# Substitutions in an antibody Fv designed against a glutaredoxin family protein

Target, a glutaredoxin family protein from Actinomycetes (possibly a single domain of it): MVEITLIAKPGCHLCDEARPIVERVVAGFDGVAMTEVSILDDPALEARWADDIPVVLIDGRPHSSWRVDPEKLADRIRSRLTA

Starting Fv, with VH and VL each numbered sequentially: VH: EVQLQESGPSLVKPSQTLSLTCSVTGDSVTSGYSSWIRKFPGNKLEYMGYIDYDGSTRYHPSLKSRISITRDTSKNQYYLQLNSVTTEDTATYYCARLGGSYWGQGTSVTVSS VL: DIVLTQSPATLSVTPGDSVSLSCRASQSVLGFLHWYQQKSHESPRLLIKYADILESGIPSRFSGSGSGTDFTLSINSVETEDFGMYFCQQVLRFPYTFGGGTKLEIK

All structures and binding effects described here are computational predictions, not experimental measurements.

## 1. VH p.Ser31Gln + VL p.Ile53Glu

VH Ser31 in CDR-H1 grazes target Arg67, and VL Ile53 in CDR-L2 rests against target Arg24. Judged against the parent sequence (the best design so far, here the starting Fv), the pair confers greatly diminished predicted binding and is dropped. The variant cannot be placed reliably on the target. Although glutamate could in principle pair with Arg24, no benefit is evident, and the loss cannot be assigned to either substitution.

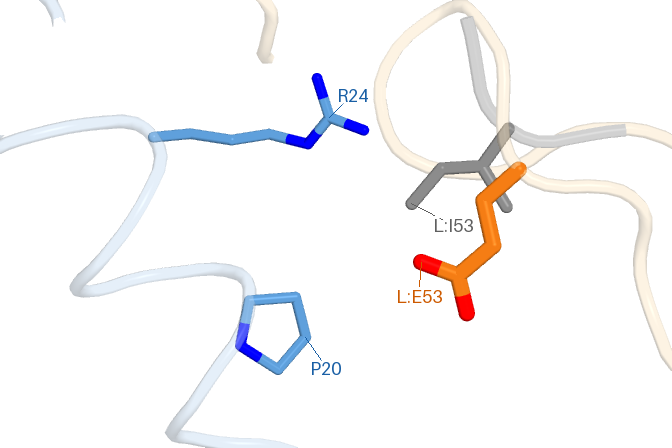
VL p.Ile53Glu near target Pro20 and Arg24, with the old side chain in gray, the new one in orange and target residues in blue. The close-ups each come from a single predicted structure, whose polar contacts are dashed; the text goes by what most predictions agree on, which may be fewer bonds.

## 2. VL p.Phe32Trp

VL Phe32 in CDR-L1 lies against target Ile21, Arg24, Val25 and Pro70, a largely nonpolar patch formed by two helices. Swapping in tryptophan is expected to leave the Fv a much weaker binder. No dependable binding arrangement emerges. The larger indole ring may not fit between the helices.

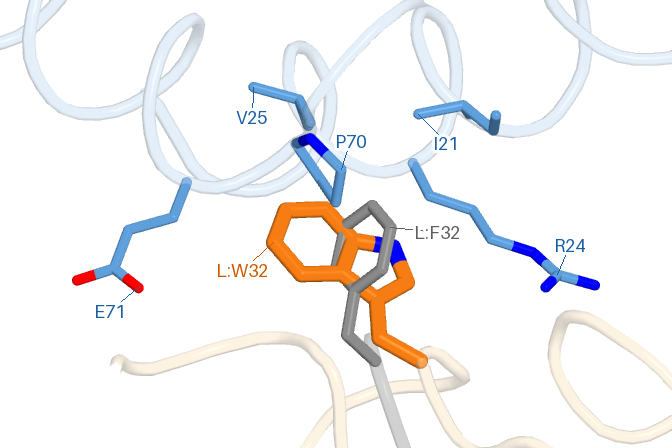
VL p.Phe32Trp with target Ile21, Arg24, Val25, Pro70 and Glu71.

## 3. VL p.Asp52Thr

VL Asp52 in CDR-L2 forms a salt bridge with target Arg24. The threonine variant, set against the parent sequence, is a weaker predicted binder. Its position on the target is uncertain. Threonine is uncharged and branches close to the backbone, so its hydroxyl is probably a poor replacement for the carboxylate as a partner for arginine.

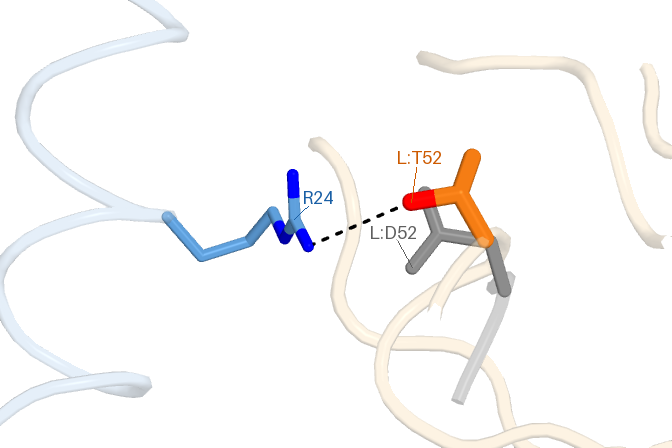
VL p.Asp52Thr beside target Arg24.

## 4. VL p.Leu92Ile

VL Leu92 in CDR-L3 makes a nonpolar contact with target Pro70. Predicted binding after the substitution moves downward relative to the parent sequence. The new contacts are unresolved. Because the two residues are isomers, the likely cause is shape: branching at the β-carbon may prevent a close fit against the proline ring.

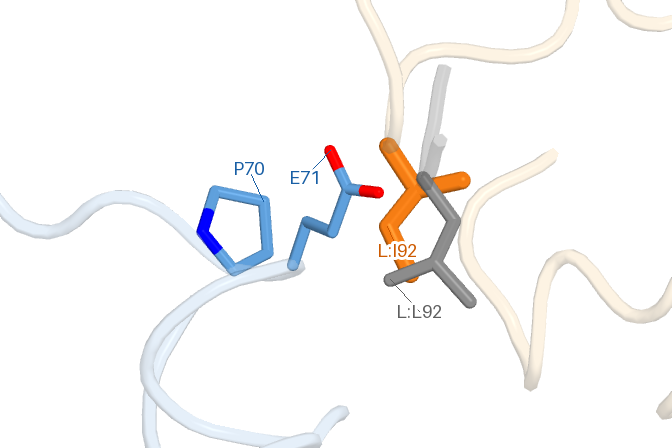
VL p.Leu92Ile with target Pro70 and Glu71.

## 5. VL p.Ile53Val

VL Ile53 lies along the side chain of target Arg24. Judged against the parent sequence, valine confers essentially no change in predicted binding and is not retained. The shorter side chain only brushes Arg24, suggesting that the extra carbon of isoleucine contributes little.

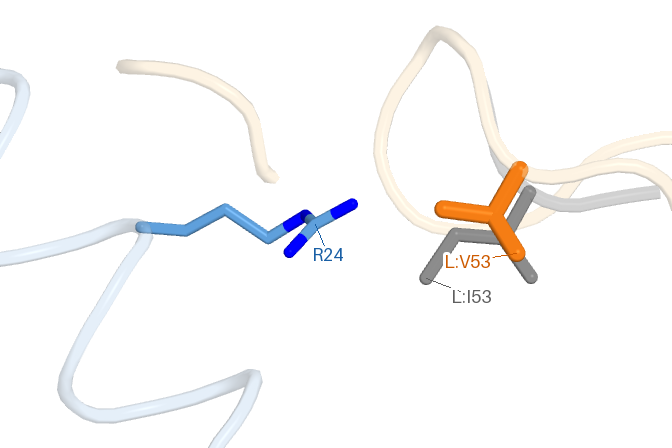
VL p.Ile53Val beside target Arg24.

## 6. VL p.Phe32His

VL Phe32 covers target Ile21, Val25 and Pro70 and also contacts Arg24. Swapping in histidine leaves the Fv a far weaker binder in the model. The complex has no well-defined geometry. Histidine is smaller than phenylalanine, so bulk is an unlikely explanation; its polar ring nitrogens probably suit this hydrophobic surface poorly.

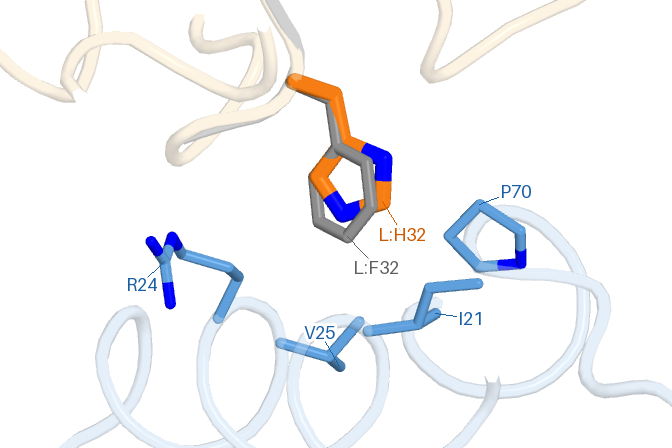
VL p.Phe32His laid onto the parent's pose, with target Ile21, Arg24, Val25 and Pro70.

## 7. VL p.Leu30Thr + VL p.Leu92Val

VL Leu30 in CDR-L1 makes light contact with target Val25, Gly28 and Ala74, while VL Leu92 sits against target Pro70. The double variant, set against the parent sequence, is predicted to be a much weaker binder. It cannot be positioned with confidence. Both substitutions put a shorter, β-branched residue in place of leucine, which may reduce nonpolar coverage, but their effects are not separated.

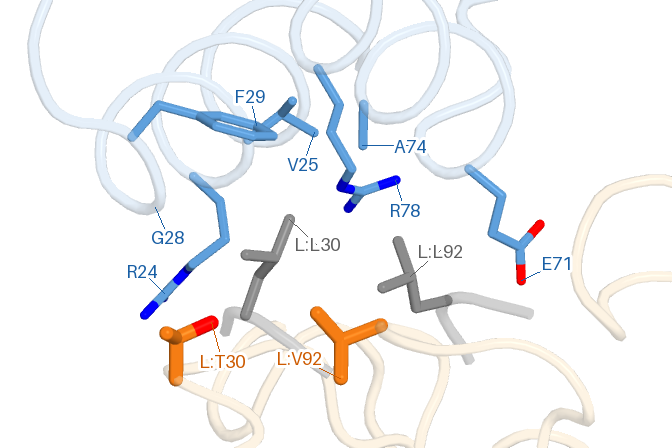
VL p.Leu30Thr + VL p.Leu92Val near target residues including Val25, Gly28, Glu71 and Ala74.

## 8. VL p.Ile53Trp

VL Ile53 has target Arg24 as its main contact. With tryptophan here, computed binding moves sharply downward relative to the parent sequence. No reliable arrangement is found. Tryptophan can stack against arginine, but this site, which tolerates the smaller valine, may lack room for a rigid double ring.

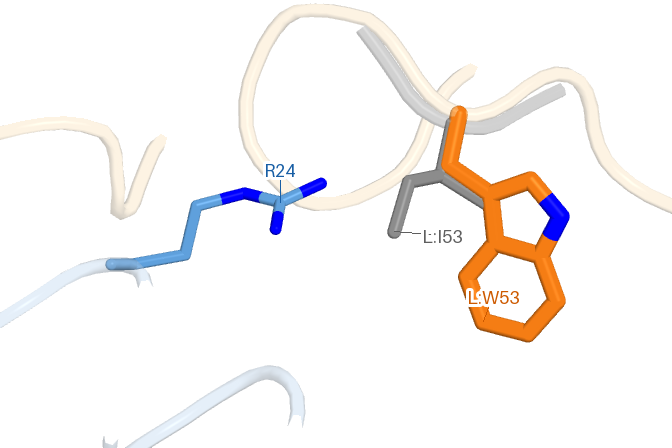
VL p.Ile53Trp laid onto the parent's pose, beside target Arg24.

## 9. VL p.Leu30Asp + VL p.Phe94Met

VL Leu30 skims target Val25, Gly28 and Ala74, and VL Phe94 in CDR-L3 has marginal contact with target Glu71. Judged against the parent sequence, the pair confers severely diminished predicted binding. The variant's contacts remain undetermined. A carboxylate facing small nonpolar residues would be costly to strip of water, although the methionine may also contribute.

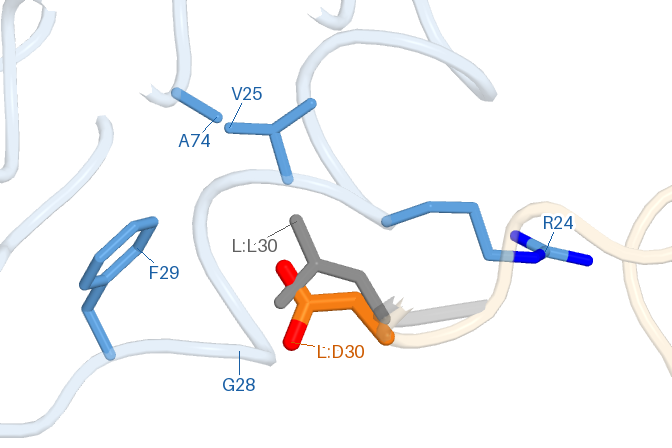
VL p.Leu30Asp laid onto the parent's pose, with target Arg24, Val25, Gly28, Phe29 and Ala74.

## 10. VL p.Asp52Asn + VL p.Phe94Leu

VL Asp52 pairs with the charge of target Arg24, and VL Phe94 just reaches target Glu71. Swapping in asparagine and leucine is expected to leave the Fv an about equally good binder, and the parent sequence is kept.

VL Asn52 hydrogen-bonds to Arg24, while VL Leu94 makes no stable target contact. VL Arg93 loses a salt bridge with target Asp75 but also escapes the nearby like charge of target Arg78. Asparagine keeps the shape of aspartate, unlike threonine, so a well-placed hydrogen bond may suffice at position 52. Compensation between the changes cannot be excluded.

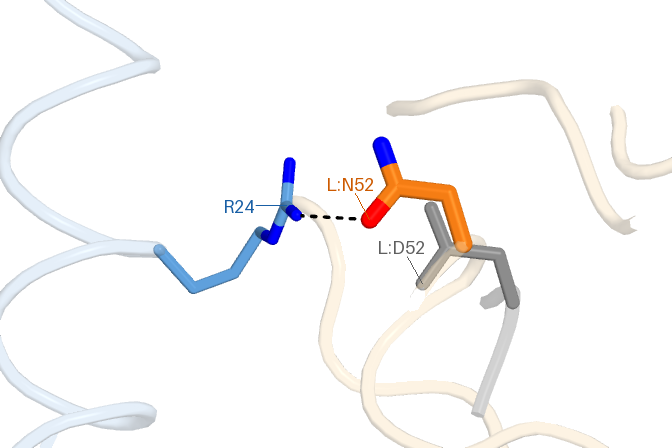
VL p.Asp52Asn beside target Arg24.

## 11. VL p.Leu30Ser

VL Leu30 lies at the edge of the nonpolar patch, lightly touching target Val25, Gly28 and Ala74. The serine variant, set against the parent sequence, is a far weaker predicted binder. Its placement is unreliable. This single substitution shows that position 30 matters more than its light contacts suggest. Leucine may shield the patch or support the shape of CDR-L1, consistent with the losses in the threonine and aspartate double variants.

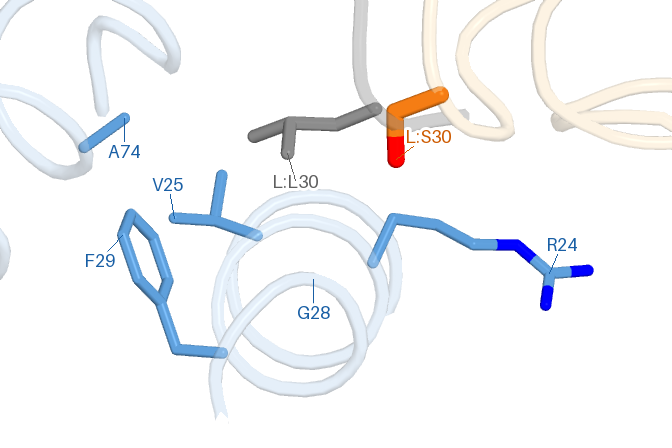
VL p.Leu30Ser with target Arg24, Val25, Gly28, Phe29 and Ala74.

## 12. VL p.Phe32Tyr

The ring of VL Phe32 meets target Ile21, Arg24, Val25 and Pro70. In the model, binding after substitution with tyrosine moves steeply downward relative to the parent sequence. No convincing complex results. Tyrosine adds only a hydroxyl, which makes the side chain longer and more polar; the tryptophan and histidine variants suggest that either change could be unfavorable.

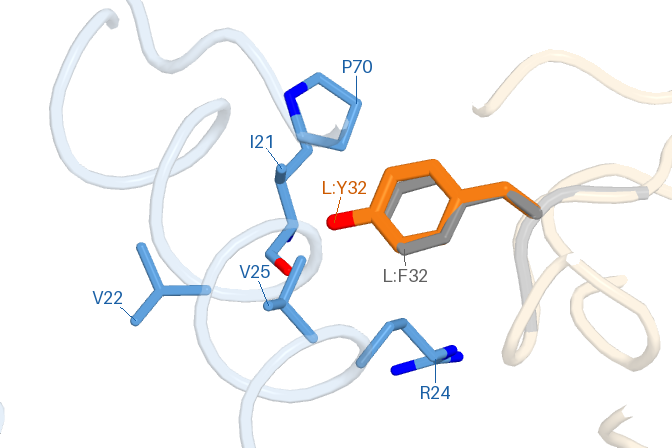
VL p.Phe32Tyr laid onto the parent's pose, with target Ile21, Val22, Arg24, Val25 and Pro70.

## 13. VH p.Tyr53Ala + VL p.Phe32Gln

VH Tyr53 in CDR-H2 rests on target loop residues Trp66 and Arg67, while VL Phe32 occupies the patch around target Ile21 and Pro70. Judged against the parent sequence, the pair confers greatly diminished computed binding. The new interface cannot be defined. Alanine removes an aromatic surface from one site and glutamine brings a polar amide to the other, and either could account for the loss.

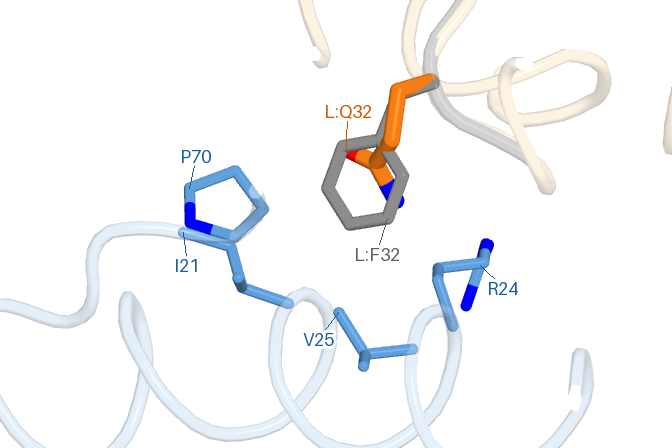
VL p.Phe32Gln laid onto the parent's pose, with target Ile21, Arg24, Val25 and Pro70.

## 14. VL p.Ile53Leu

VL Ile53 is a β-branched residue in contact with target Arg24. Swapping in leucine is predicted to leave the Fv a stronger binder, and this variant becomes the parent sequence. VL Leu53 lightly touches both Arg24 and target Pro20, one helical turn away. Branching farther from the backbone may let it reach along the helix without the bulk of tryptophan, though such light contacts only partly explain the gain.

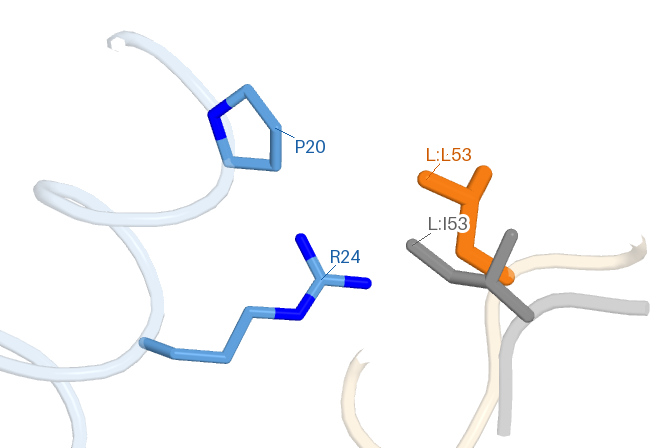
VL p.Ile53Leu with target Pro20 and Arg24.

## 15. VH p.Tyr33Glu + VH p.Leu98Lys

Neither VH Tyr33 in CDR-H1 nor VH Leu98 in CDR-H3 makes a persistent target contact. The double variant, set against the parent sequence, is a stronger predicted binder, and both substitutions are carried forward alongside VL Leu53. The new residues also lack stable target contacts, and VL Tyr50 loses its contact with target Pro20. The contacts therefore do not explain the gain. An indirect effect on the VH loops is possible, and neither substitution can be credited alone.

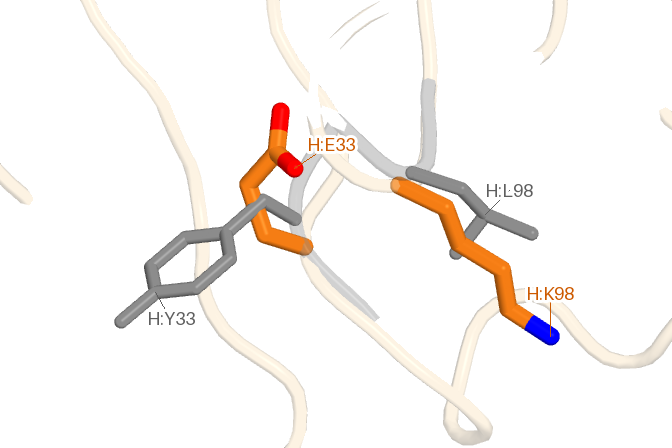
VH p.Tyr33Glu + VH p.Leu98Lys, with no target residue close enough to be drawn.

## 16. VL p.Tyr50Ser

VL Tyr50 in CDR-L2 lies against target Ile21 and Arg24 and forms a backbone hydrogen bond with the latter. Relative to the parent sequence, modelled binding with serine moves far downward. The variant has no trustworthy placement. Serine keeps a hydroxyl but has neither the reach nor the broad ring of tyrosine, which probably leaves this part of the helix uncovered.

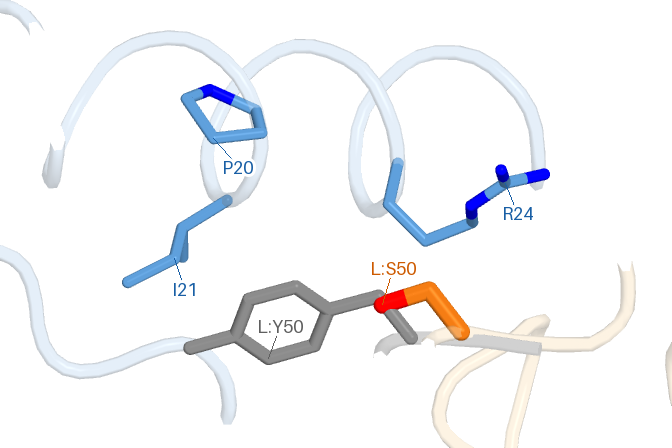
VL p.Tyr50Ser with target Pro20, Ile21 and Arg24.

## 17. VL p.Phe32Leu

VL Phe32 still contacts target Ile21, Arg24, Val25 and Pro70. Judged against the parent sequence, leucine confers improved predicted binding and is carried forward.

VL Leu32 keeps the contacts with Ile21, Arg24 and Pro70 but gives up Val25. VL Tyr50 regains target Pro20, whereas VH Ser31 loses a backbone hydrogen bond to target Arg67 and VL Leu30 loses contact with target Gly28. The gain thus seems to reflect fit rather than more extensive contact. Leucine is both compact and fully nonpolar, a combination that tryptophan, histidine, tyrosine and glutamine all lack.

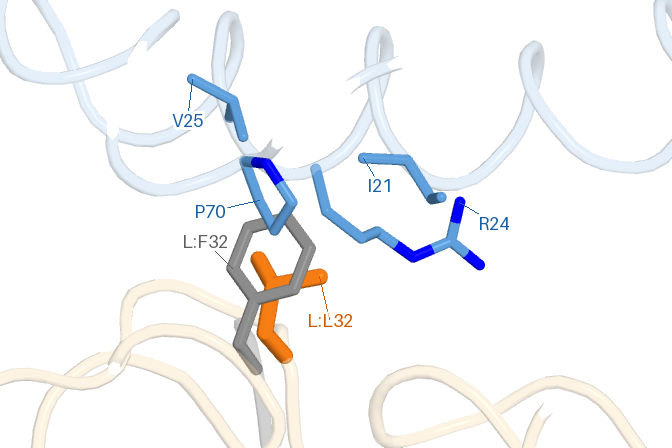
VL p.Phe32Leu with target Ile21, Arg24, Val25 and Pro70.

## 18. VL p.Arg93His

VL Arg93 in CDR-L3 lies against target Glu71 and forms a salt bridge with it. Swapping in histidine is expected to leave the Fv a comparable binder, and the parent sequence is kept. VL His93 hydrogen-bonds to Glu71, suggesting that this glutamate can be satisfied without a full positive charge.

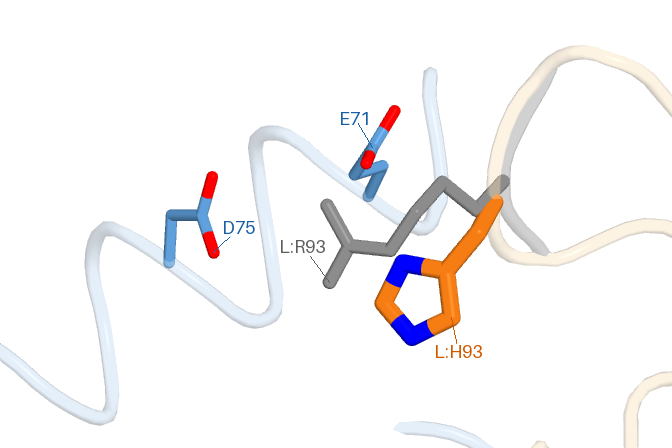
VL p.Arg93His with target Glu71 and Asp75.

## Final design and features favored by the target

The best design is variant 17, which carries VH p.Tyr33Glu + VH p.Leu98Lys + VL p.Phe32Leu + VL p.Ile53Leu. Its predicted binding is far better than that of the starting Fv, and its interface is modelled with moderate confidence.

Final sequence: VH: EVQLQESGPSLVKPSQTLSLTCSVTGDSVTSGESSWIRKFPGNKLEYMGYIDYDGSTRYHPSLKSRISITRDTSKNQYYLQLNSVTTEDTATYYCARKGGSYWGQGTSVTVSS VL: DIVLTQSPATLSVTPGDSVSLSCRASQSVLGLLHWYQQKSHESPRLLIKYADLLESGIPSRFSGSGSGTDFTLSINSVETEDFGMYFCQQVLRFPYTFGGGTKLEIK

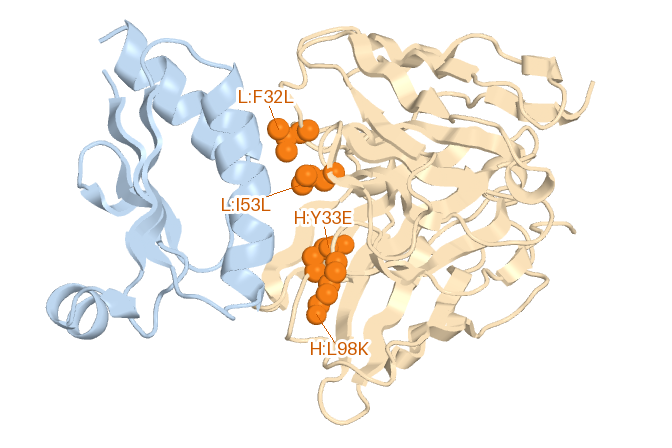
The final complex, with the target in pale blue, the Fv in pale orange and side chains that differ from the start as orange spheres.

VL carries most of the modelled interface. The predictions favor a compact, nonpolar residue at VL 32, against target Ile21, Arg24 and Pro70, with leucine the best of those tried. They also favor leucine at VL 30, against target Val25; at VL 53, along target Pro20 and Arg24; and at VL 92, against target Pro70. At VL 50 they favor keeping tyrosine, which spans target Pro20, Ile21 and Arg24.

The charged target residues appear to need well-placed polar partners. Aspartate at VL 52 serves Arg24, with asparagine tolerated in a double variant, and arginine or histidine at VL 93 serves Glu71. On the target loop, VH Tyr53 covers Trp66 and Arg67 and VH Asp52 forms a salt bridge with Arg67, although neither is tested alone. VH Glu33 and Lys98 are favored as a pair, for reasons that remain unclear.

The predictions disfavor larger or more polar side chains at VL 32, small polar residues at VL 30 and VL 50, threonine at VL 52, tryptophan at VL 53 and β-branching at VL 92.